# Fitting a nanobody to a DUF4145 domain

How can one binder satisfy a surface that mixes nonpolar and polar chemistry? The site on this DUF4145 domain-containing protein from Rhizobiaceae combines helices with a proline-containing loop. Its hydrophobic side chains favor burial, while the polar groups beside them need new partners if they lose contact with water.

Target sequence: MKNLQKRLSTIILLVNSTTAFADPAAKAAVIEELREISKIANLQPLNRRRLLAVLHLARSLETSLREVVDSNGIVVEAKKRNMGGYLSALADHAPPLVNYTVKHNCIRDVTKVRNRIAHTAGSYPQNDNLVEATAQAAYACLSLILR

Starting nanobody (VHH) sequence: QVQLQESGGGLVQAGGSLRLSCAASGSFSSSSELGWYRQAPGKEREFVAGIVSSRHTFYADSVKGRFTISRDNAKNTVYLQMNSLKPEDTAVYYCAVNIYIAPADFGSPPRQTYYWGQGTQVTVSS

A model of the two together, with the target as the first chain:
Amino acid sequence: MKNLQKRLSTIILLVNSTTAFADPAAKAAVIEELREISKIANLQPLNRRRLLAVLHLARSLETSLREVVDSNGIVVEAKKRNMGGYLSALADHAPPLVNYTVKHNCIRDVTKVRNRIAHTAGSYPQNDNLVEATAQAAYACLSLILR
Amino acid sequence: QVQLQESGGGLVQAGGSLRLSCAASGSFSSSSELGWYRQAPGKEREFVAGIVSSRHTFYADSVKGRFTISRDNAKNTVYLQMNSLKPEDTAVYYCAVNIYIAPADFGSPPRQTYYWGQGTQVTVSS
Repeated sequence: MKNLQKRLSTIILLVNSTTAFADPAAKAAVIEELREISKIANLQPLNRRRLLAVLHLARSLETSLREVVDSNGIVVEAKKRNMGGYLSALADHAPPLVNYTVKHNCIRDVTKVRNRIAHTAGSYPQNDNLVEATAQAAYACLSLILR
Repeated sequence: QVQLQESGGGLVQAGGSLRLSCAASGSFSSSSELGWYRQAPGKEREFVAGIVSSRHTFYADSVKGRFTISRDNAKNTVYLQMNSLKPEDTAVYYCAVNIYIAPADFGSPPRQTYYWGQGTQVTVSS
């Protein structure tokens, strides 16, 4: 989880400096969400730390995706107003605001991981490498959309 | 730098077919993402189709089932096969390449750079 902690300060700086958020309250909420990950750097047990890190990363990404979609005036159907729908809308935009590689990695390493742990009691990220993959996918996406 | 040259546009009757080609002067890398976009008069440029590999293709809903994107890496060329053409498909079609560089483990942001062709006119008469 060392690389995650290093990336958090960069992501927080990106969020703080960006003009991409349509709602200033959402910007503040994302910054608070990311700061929660810093507070759990030494949290025990490991399963609790891993679970919270993935959940905070996923919530930060989804809120940021929504805000970028909305600030660019991109219309997304109500039933598709979710992480996958936002990623698709941004990748299909002209010019694209994310690329297909980043979209695919976010679905695999953020969306699917979050959905698995959110719907099953006792389901946790199995190791720190999975949490780092989630963090890497989220970081790549946020770095593109929050410029 | 990558330079792109489209060809294959023209006038066609509704229901007909056209095949667009886009040749690149630079080499495509495995990290290159290729696409077709179009712009009708008075409208914004819109996504048509994209390809990362022969197994990873993407289409706008308006063209699914009618258009097929493909690539020939040996010739540095991307193609768009357009079947069952409609008057609504009338536009200037642009080839695009995105050179994507994933972030390093520590602090390097991802990079993406788009290169665009000059465009080729497709006109579908009713």

All structures and binding outcomes here come from computation, not measurement. Residues are numbered sequentially along each chain, not by an antibody scheme, and both chains have a Tyr100. Each mutant is made from, and compared with, the best design so far, called the incumbent.

## 1. Glutamate in place of Ser108

Ser108, in the binder's CDR3 loop, only grazes target Tyr139. The substitution is predicted to be neutral, and serine stays. Glutamate makes the same marginal contact, so its charge probably remains in water.

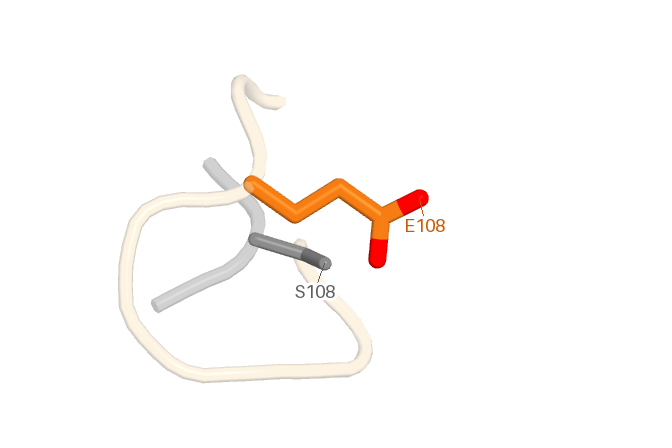
Glutamate (orange) in place of binder Ser108 (gray), with no target residue (blue in other close-ups) near enough to be drawn. Dashes in these pictures mark polar contacts in a single prediction; the text follows the consensus of the predictions, so the two can differ.

## 2. Arginine in place of Tyr114

Tyr114 of CDR3 rests against target Pro96. With arginine, predicted affinity decreases sharply, and the mutant is dropped. It cannot be placed reliably on the target, so its contacts are unknown. Aromatic rings stack well against proline, and a flexible cation may be a poor replacement.

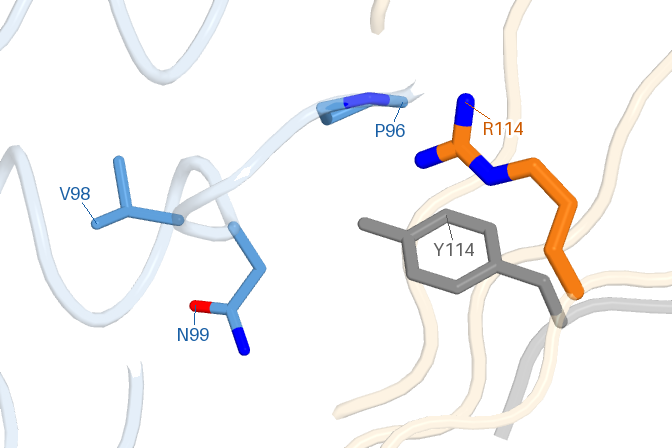
Arginine in place of binder Tyr114, with target Pro96, Val98 and Asn99.

## 3. Tyrosine in place of Val52

In CDR2, Val52 lies against target Tyr100. Tyrosine here is expected to reduce affinity, so valine remains. The new ring keeps that contact, reaches target Thr101 and His104, and hydrogen-bonds to the histidine. These gains do not explain the result, although accommodating the ring may carry a cost.

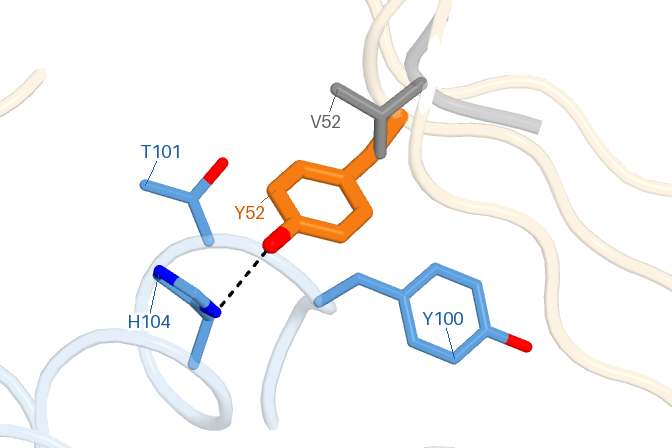
Tyrosine in place of binder Val52, with target Tyr100, Thr101 and His104.

## 4. Glutamine in place of Ser108

Binder Ser108, at the fringe of target Tyr139, now becomes an uncharged amide. Predicted affinity is essentially unchanged, and the incumbent stands. Like glutamate, glutamine only brushes that tyrosine, which suggests that this side chain contributes little.

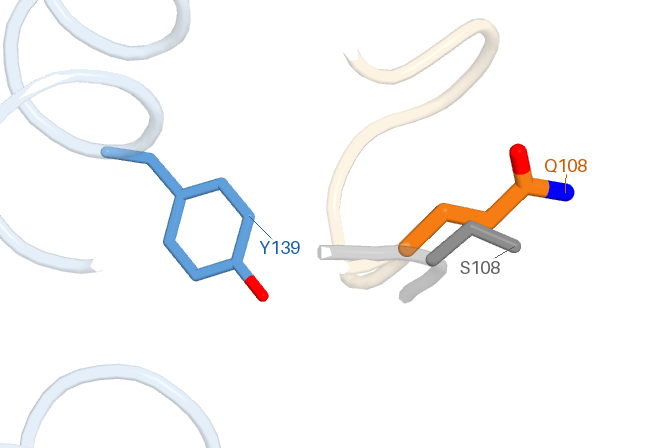
Glutamine in place of binder Ser108, with target Tyr139.

## 5. Proline in place of Phe106

Phe106 of CDR3 contacts Asn3 and Lys6 on the target's N-terminal helix. With proline, the modelled interface improves greatly, and this mutant becomes the incumbent.

Pro106 keeps those contacts, adds target Arg7, and forms a backbone hydrogen bond to target Tyr139. The surrounding loop also resettles. Binder Tyr100 trades target Thr101 for Leu144, binder Pro110 trades target Ser143 for Tyr139, binder Pro109 gains target Thr10, and binder Pro103 loses target Tyr139. Proline restricts backbone rotation, so it may hold CDR3 in a shape that suits the helices.

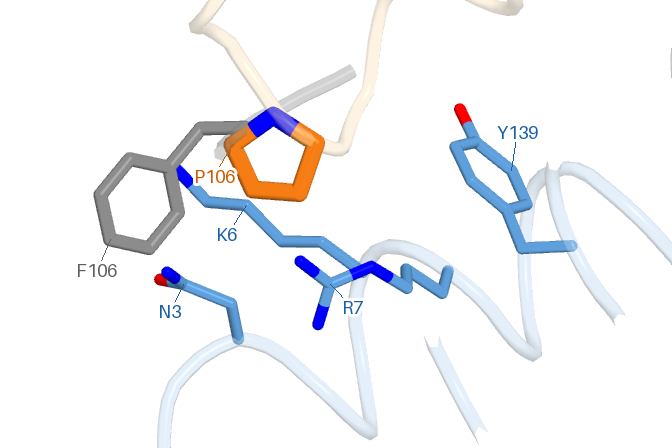
Proline in place of binder Phe106, with target Asn3, Lys6, Arg7 and Tyr139.

## 6. Serine in place of Glu33

Glu33 of CDR1 sits against target Asn99 and Tyr100. It hydrogen-bonds to the target backbone at Tyr100 and Thr101, and to the Thr101 side chain. Serine is predicted to be strongly deleterious and is not kept. No dependable binding arrangement emerges. Serine is probably too short to replace a carboxylate that accepts hydrogen bonds from neighboring donors.

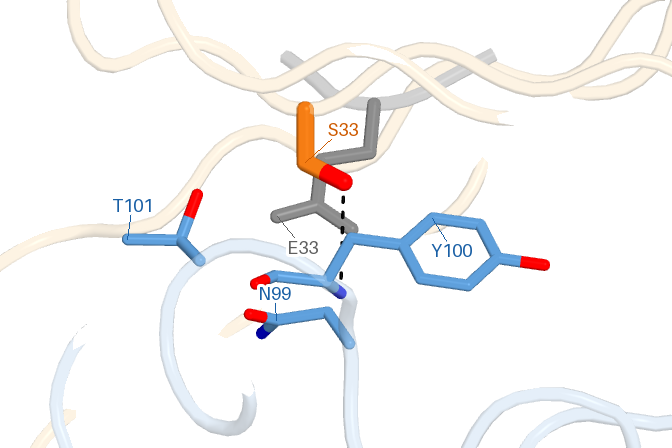
Serine in place of binder Glu33, with target Asn99, Tyr100 and Thr101.

## 7. Isoleucine in place of Val52

This substitution adds a methylene group to binder Val52, which touches target Tyr100. The modelled interface deteriorates severely, and valine is retained.

Isoleucine still touches that ring, but contacts shift elsewhere. Binder Asp61 gains a salt bridge to target Lys80, and the CDR3 backbone gains hydrogen bonds to target Tyr139, while binder Tyr100, Pro109 and Pro110 lose packing contacts. The larger branched side chain may alter how the nanobody sits. Size alone cannot be the reason, since tyrosine costs less, albeit in an earlier incumbent.

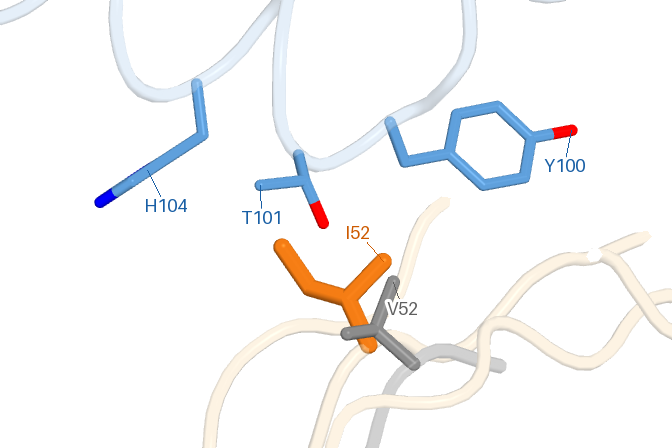
Isoleucine in place of binder Val52, with target Tyr100, Thr101 and His104.

## 8. Glutamate in place of Asp105

In the incumbent, Asp105 of CDR3 makes only glancing contact with target Lys6. Predicted affinity decreases with the longer acid, so aspartate stays. Glutamate finds no lasting partner, and the backbone hydrogen bond to target Tyr139 passes from binder Pro106 to Gly107 as nearby packing changes. The effect may therefore act through loop shape.

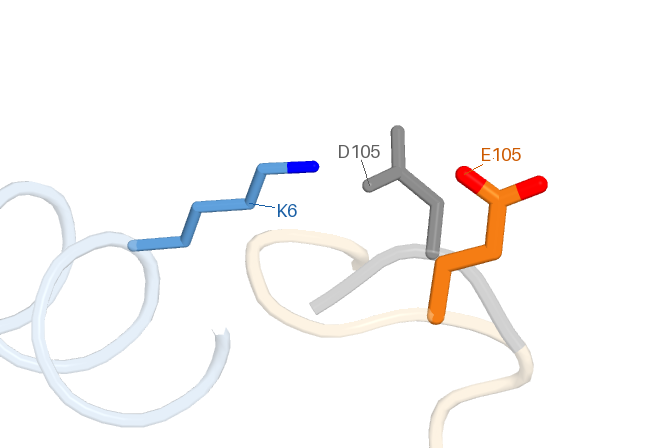
Glutamate in place of binder Asp105, with target Lys6.

## 9. Isoleucine in place of Tyr100

The binder's own Tyr100, in CDR3, spans target Asn99, Val102 and Leu144. Isoleucine is expected to reduce affinity greatly and is rejected. Of those partners it reaches only Asn99. Binder Gln112 also loses its hydrogen bond to that asparagine, although binder Glu33 and Tyr114 gain hydrogen bonds. Hydrophobicity without the ring's reach appears insufficient.

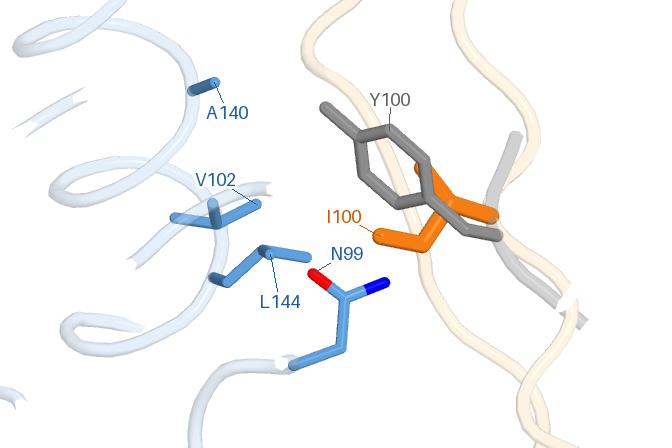
Isoleucine in place of binder Tyr100, with target Asn99, Val102, Ala140 and Leu144.

## 10. Tryptophan in place of Pro109

Pro109 of CDR3 leans on target Thr10. The substitution is predicted to be deleterious, leaving the incumbent in place. Tryptophan touches target Thr10, Leu14, Ser143 and Arg147, and binder Pro103 gains contacts too. However, binder Pro110 loses target Tyr139 and Ala140, and binder Tyr100 loses target Leu144. The bulky indole may win its contacts at its neighbors' expense.

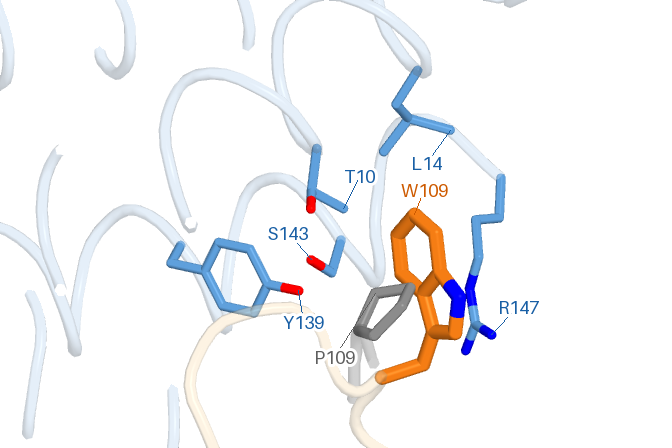
Tryptophan in place of binder Pro109, with target Thr10, Leu14, Tyr139, Ser143 and Arg147.

## 11. Aspartate in place of Arg111

Arg111 of CDR3 lies alongside target Arg147. When its charge is reversed, the modelled interface deteriorates, so arginine is kept. Aspartate forms a salt bridge with that target arginine, but CDR3 rearranges, gaining some contacts while binder Tyr100, Pro109 and Pro110 lose others. The ion pair may not repay the costs of shedding water and shifting the loop.

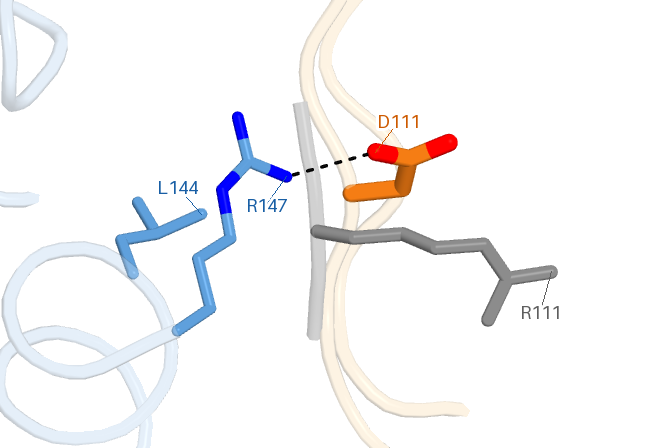
Aspartate in place of binder Arg111, with target Leu144 and Arg147.

## 12. Tyrosine in place of Ile101

Ile101 of CDR3 has no persistent contact with the target. Predicted affinity increases with tyrosine, which joins Pro106 in the new incumbent. Tyrosine has no steady target partner either, so contacts do not explain the gain. Support for the loop's conformation is one possibility.

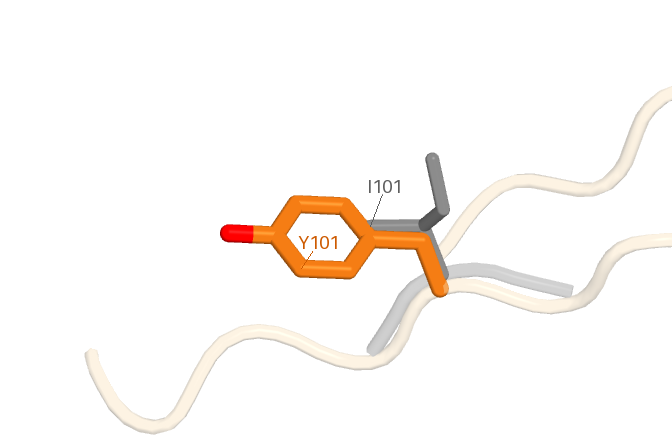
Tyrosine in place of binder Ile101, with no target residue near enough to be drawn.

## 13. Leucine in place of Pro109

Binder Pro109 still rests on target Thr10. Leucine is predicted to be neutral and is not carried forward. It keeps that contact and adds target Tyr139, Ser143 and Arg147, while the backbone of binder Ser108 hydrogen-bonds to target Tyr139. The extra packing may just offset the loss of proline's rigidity, without the disturbance seen with tryptophan.

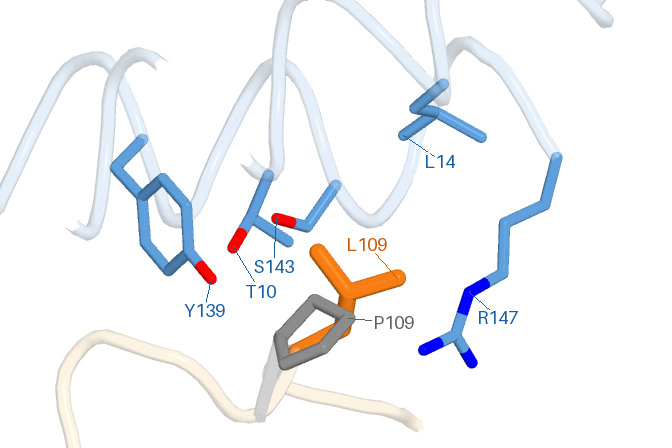
Leucine in place of binder Pro109, with target Thr10, Leu14, Tyr139, Ser143 and Arg147.

## 14. Threonine in place of Tyr100

Binder Tyr100, in contact with target Asn99, Val102 and Leu144, now becomes a smaller hydroxyl-bearing residue. Predicted affinity decreases steeply, and tyrosine stays. The modelled complex is too uncertain for contacts to be assigned. Together with isoleucine, this result suggests that the position needs a long, flat ring more than a short, branched side chain.

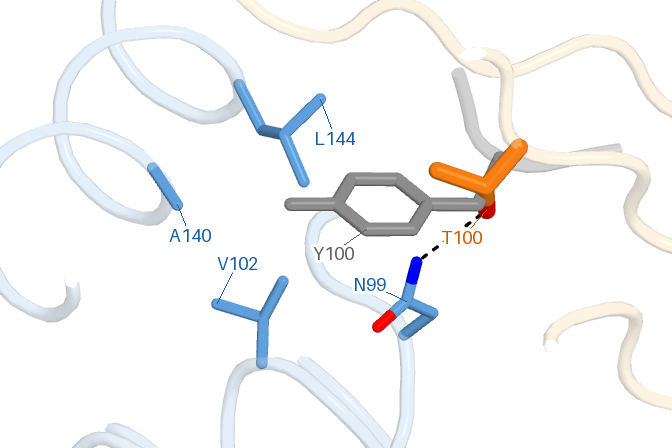
Threonine in place of binder Tyr100, with target Asn99, Val102, Ala140 and Leu144.

## 15. Alanine in place of Pro110

Pro110 of CDR3 sits on target Tyr139 and Ala140. Alanine is expected to enhance affinity, and the mutant becomes the incumbent.

Ala110 nestles against target Ala140 and Leu144, and its backbone hydrogen-bonds to target Ser143 and Arg147. Binder Pro103 now covers target Tyr139 and Ala140, binder Tyr100 trades target Leu144 for Thr101, and binder Pro109 leaves target Thr10. Removing the proline ring frees a backbone NH and relaxes the chain, which probably lets it fit the helix more closely.

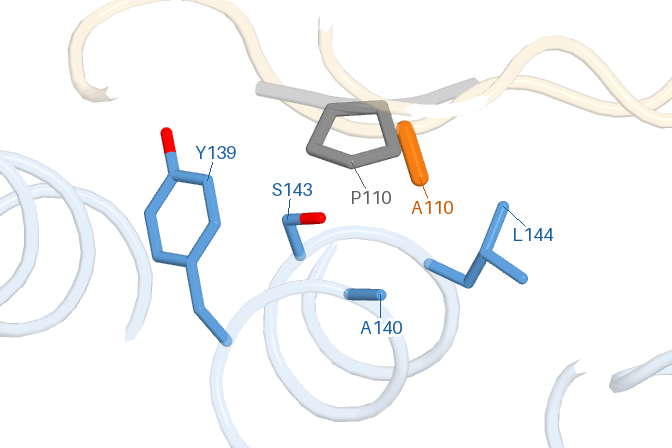
Alanine in place of binder Pro110, with target Tyr139, Ala140, Ser143 and Leu144.

## 16. Aspartate in place of Pro109

Binder Pro109 now only skims target Tyr139 and Ser143. Aspartate is predicted to be deleterious, so proline remains. The acid lies against target Ser143 but forms no salt bridge. It may give up proline's rigidity without the nonpolar packing that leucine offers in return.

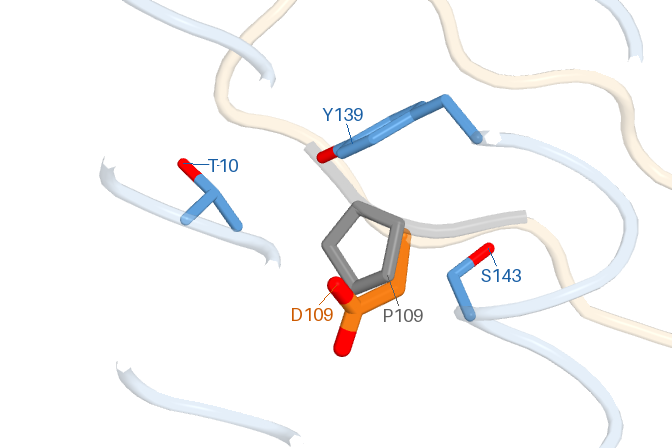
Aspartate in place of binder Pro109, with target Thr10, Tyr139 and Ser143.

## What this target wants from a binder

The best design carries tyrosine in place of Ile101, proline in place of Phe106 and alanine in place of Pro110. Its interface is modelled with confidence, and its predicted affinity is far higher than that of the start.

Final sequence: QVQLQESGGGLVQAGGSLRLSCAASGSFSSSSELGWYRQAPGKEREFVAGIVSSRHTFYADSVKGRFTISRDNAKNTVYLQMNSLKPEDTAVYYCAVNIYYAPADPGSPARQTYYWGQGTQVTVSS

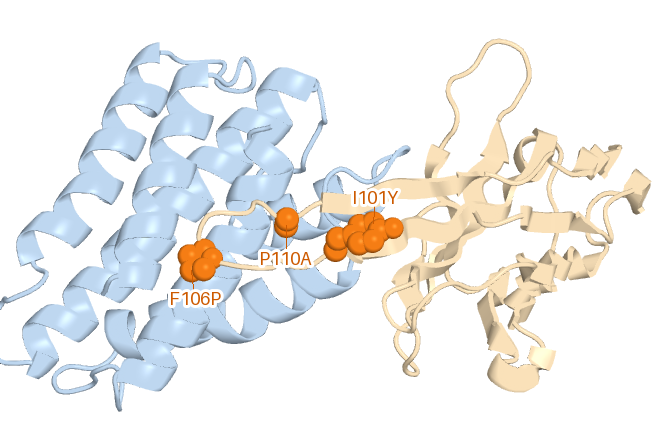
The final complex, with the target pale blue, the binder pale orange and the side chains that differ from the start as orange spheres.

Around target residues 95 to 102, the predictions favor keeping the original side chains. The binder uses a carboxylate at 33 to meet the target backbone, an aromatic ring at 100 to reach target Val102, and another at 114 beside the target's prolines. Compact Val52 joins binder Phe47 and Phe58 around target Tyr100, while binder Gln112 hydrogen-bonds to the target loop. The two phenylalanines and the glutamine are untested by substitution.

Against the target's terminal helices, the predictions favor proline at binder position 106 and alanine at 110, both of which hydrogen-bond through the backbone. They also favor tyrosine at 101, for reasons that remain unclear. Position 108 tolerates glutamate or glutamine, and 109 tolerates leucine.

The predictions disfavor larger residues at binder position 52, short branched ones at 100, serine at 33, arginine at 114, glutamate at 105, aspartate at 109 or 111, and tryptophan at 109. An added contact or salt bridge is no guarantee of higher predicted affinity, so each substitution must be judged by its effect on the whole interface.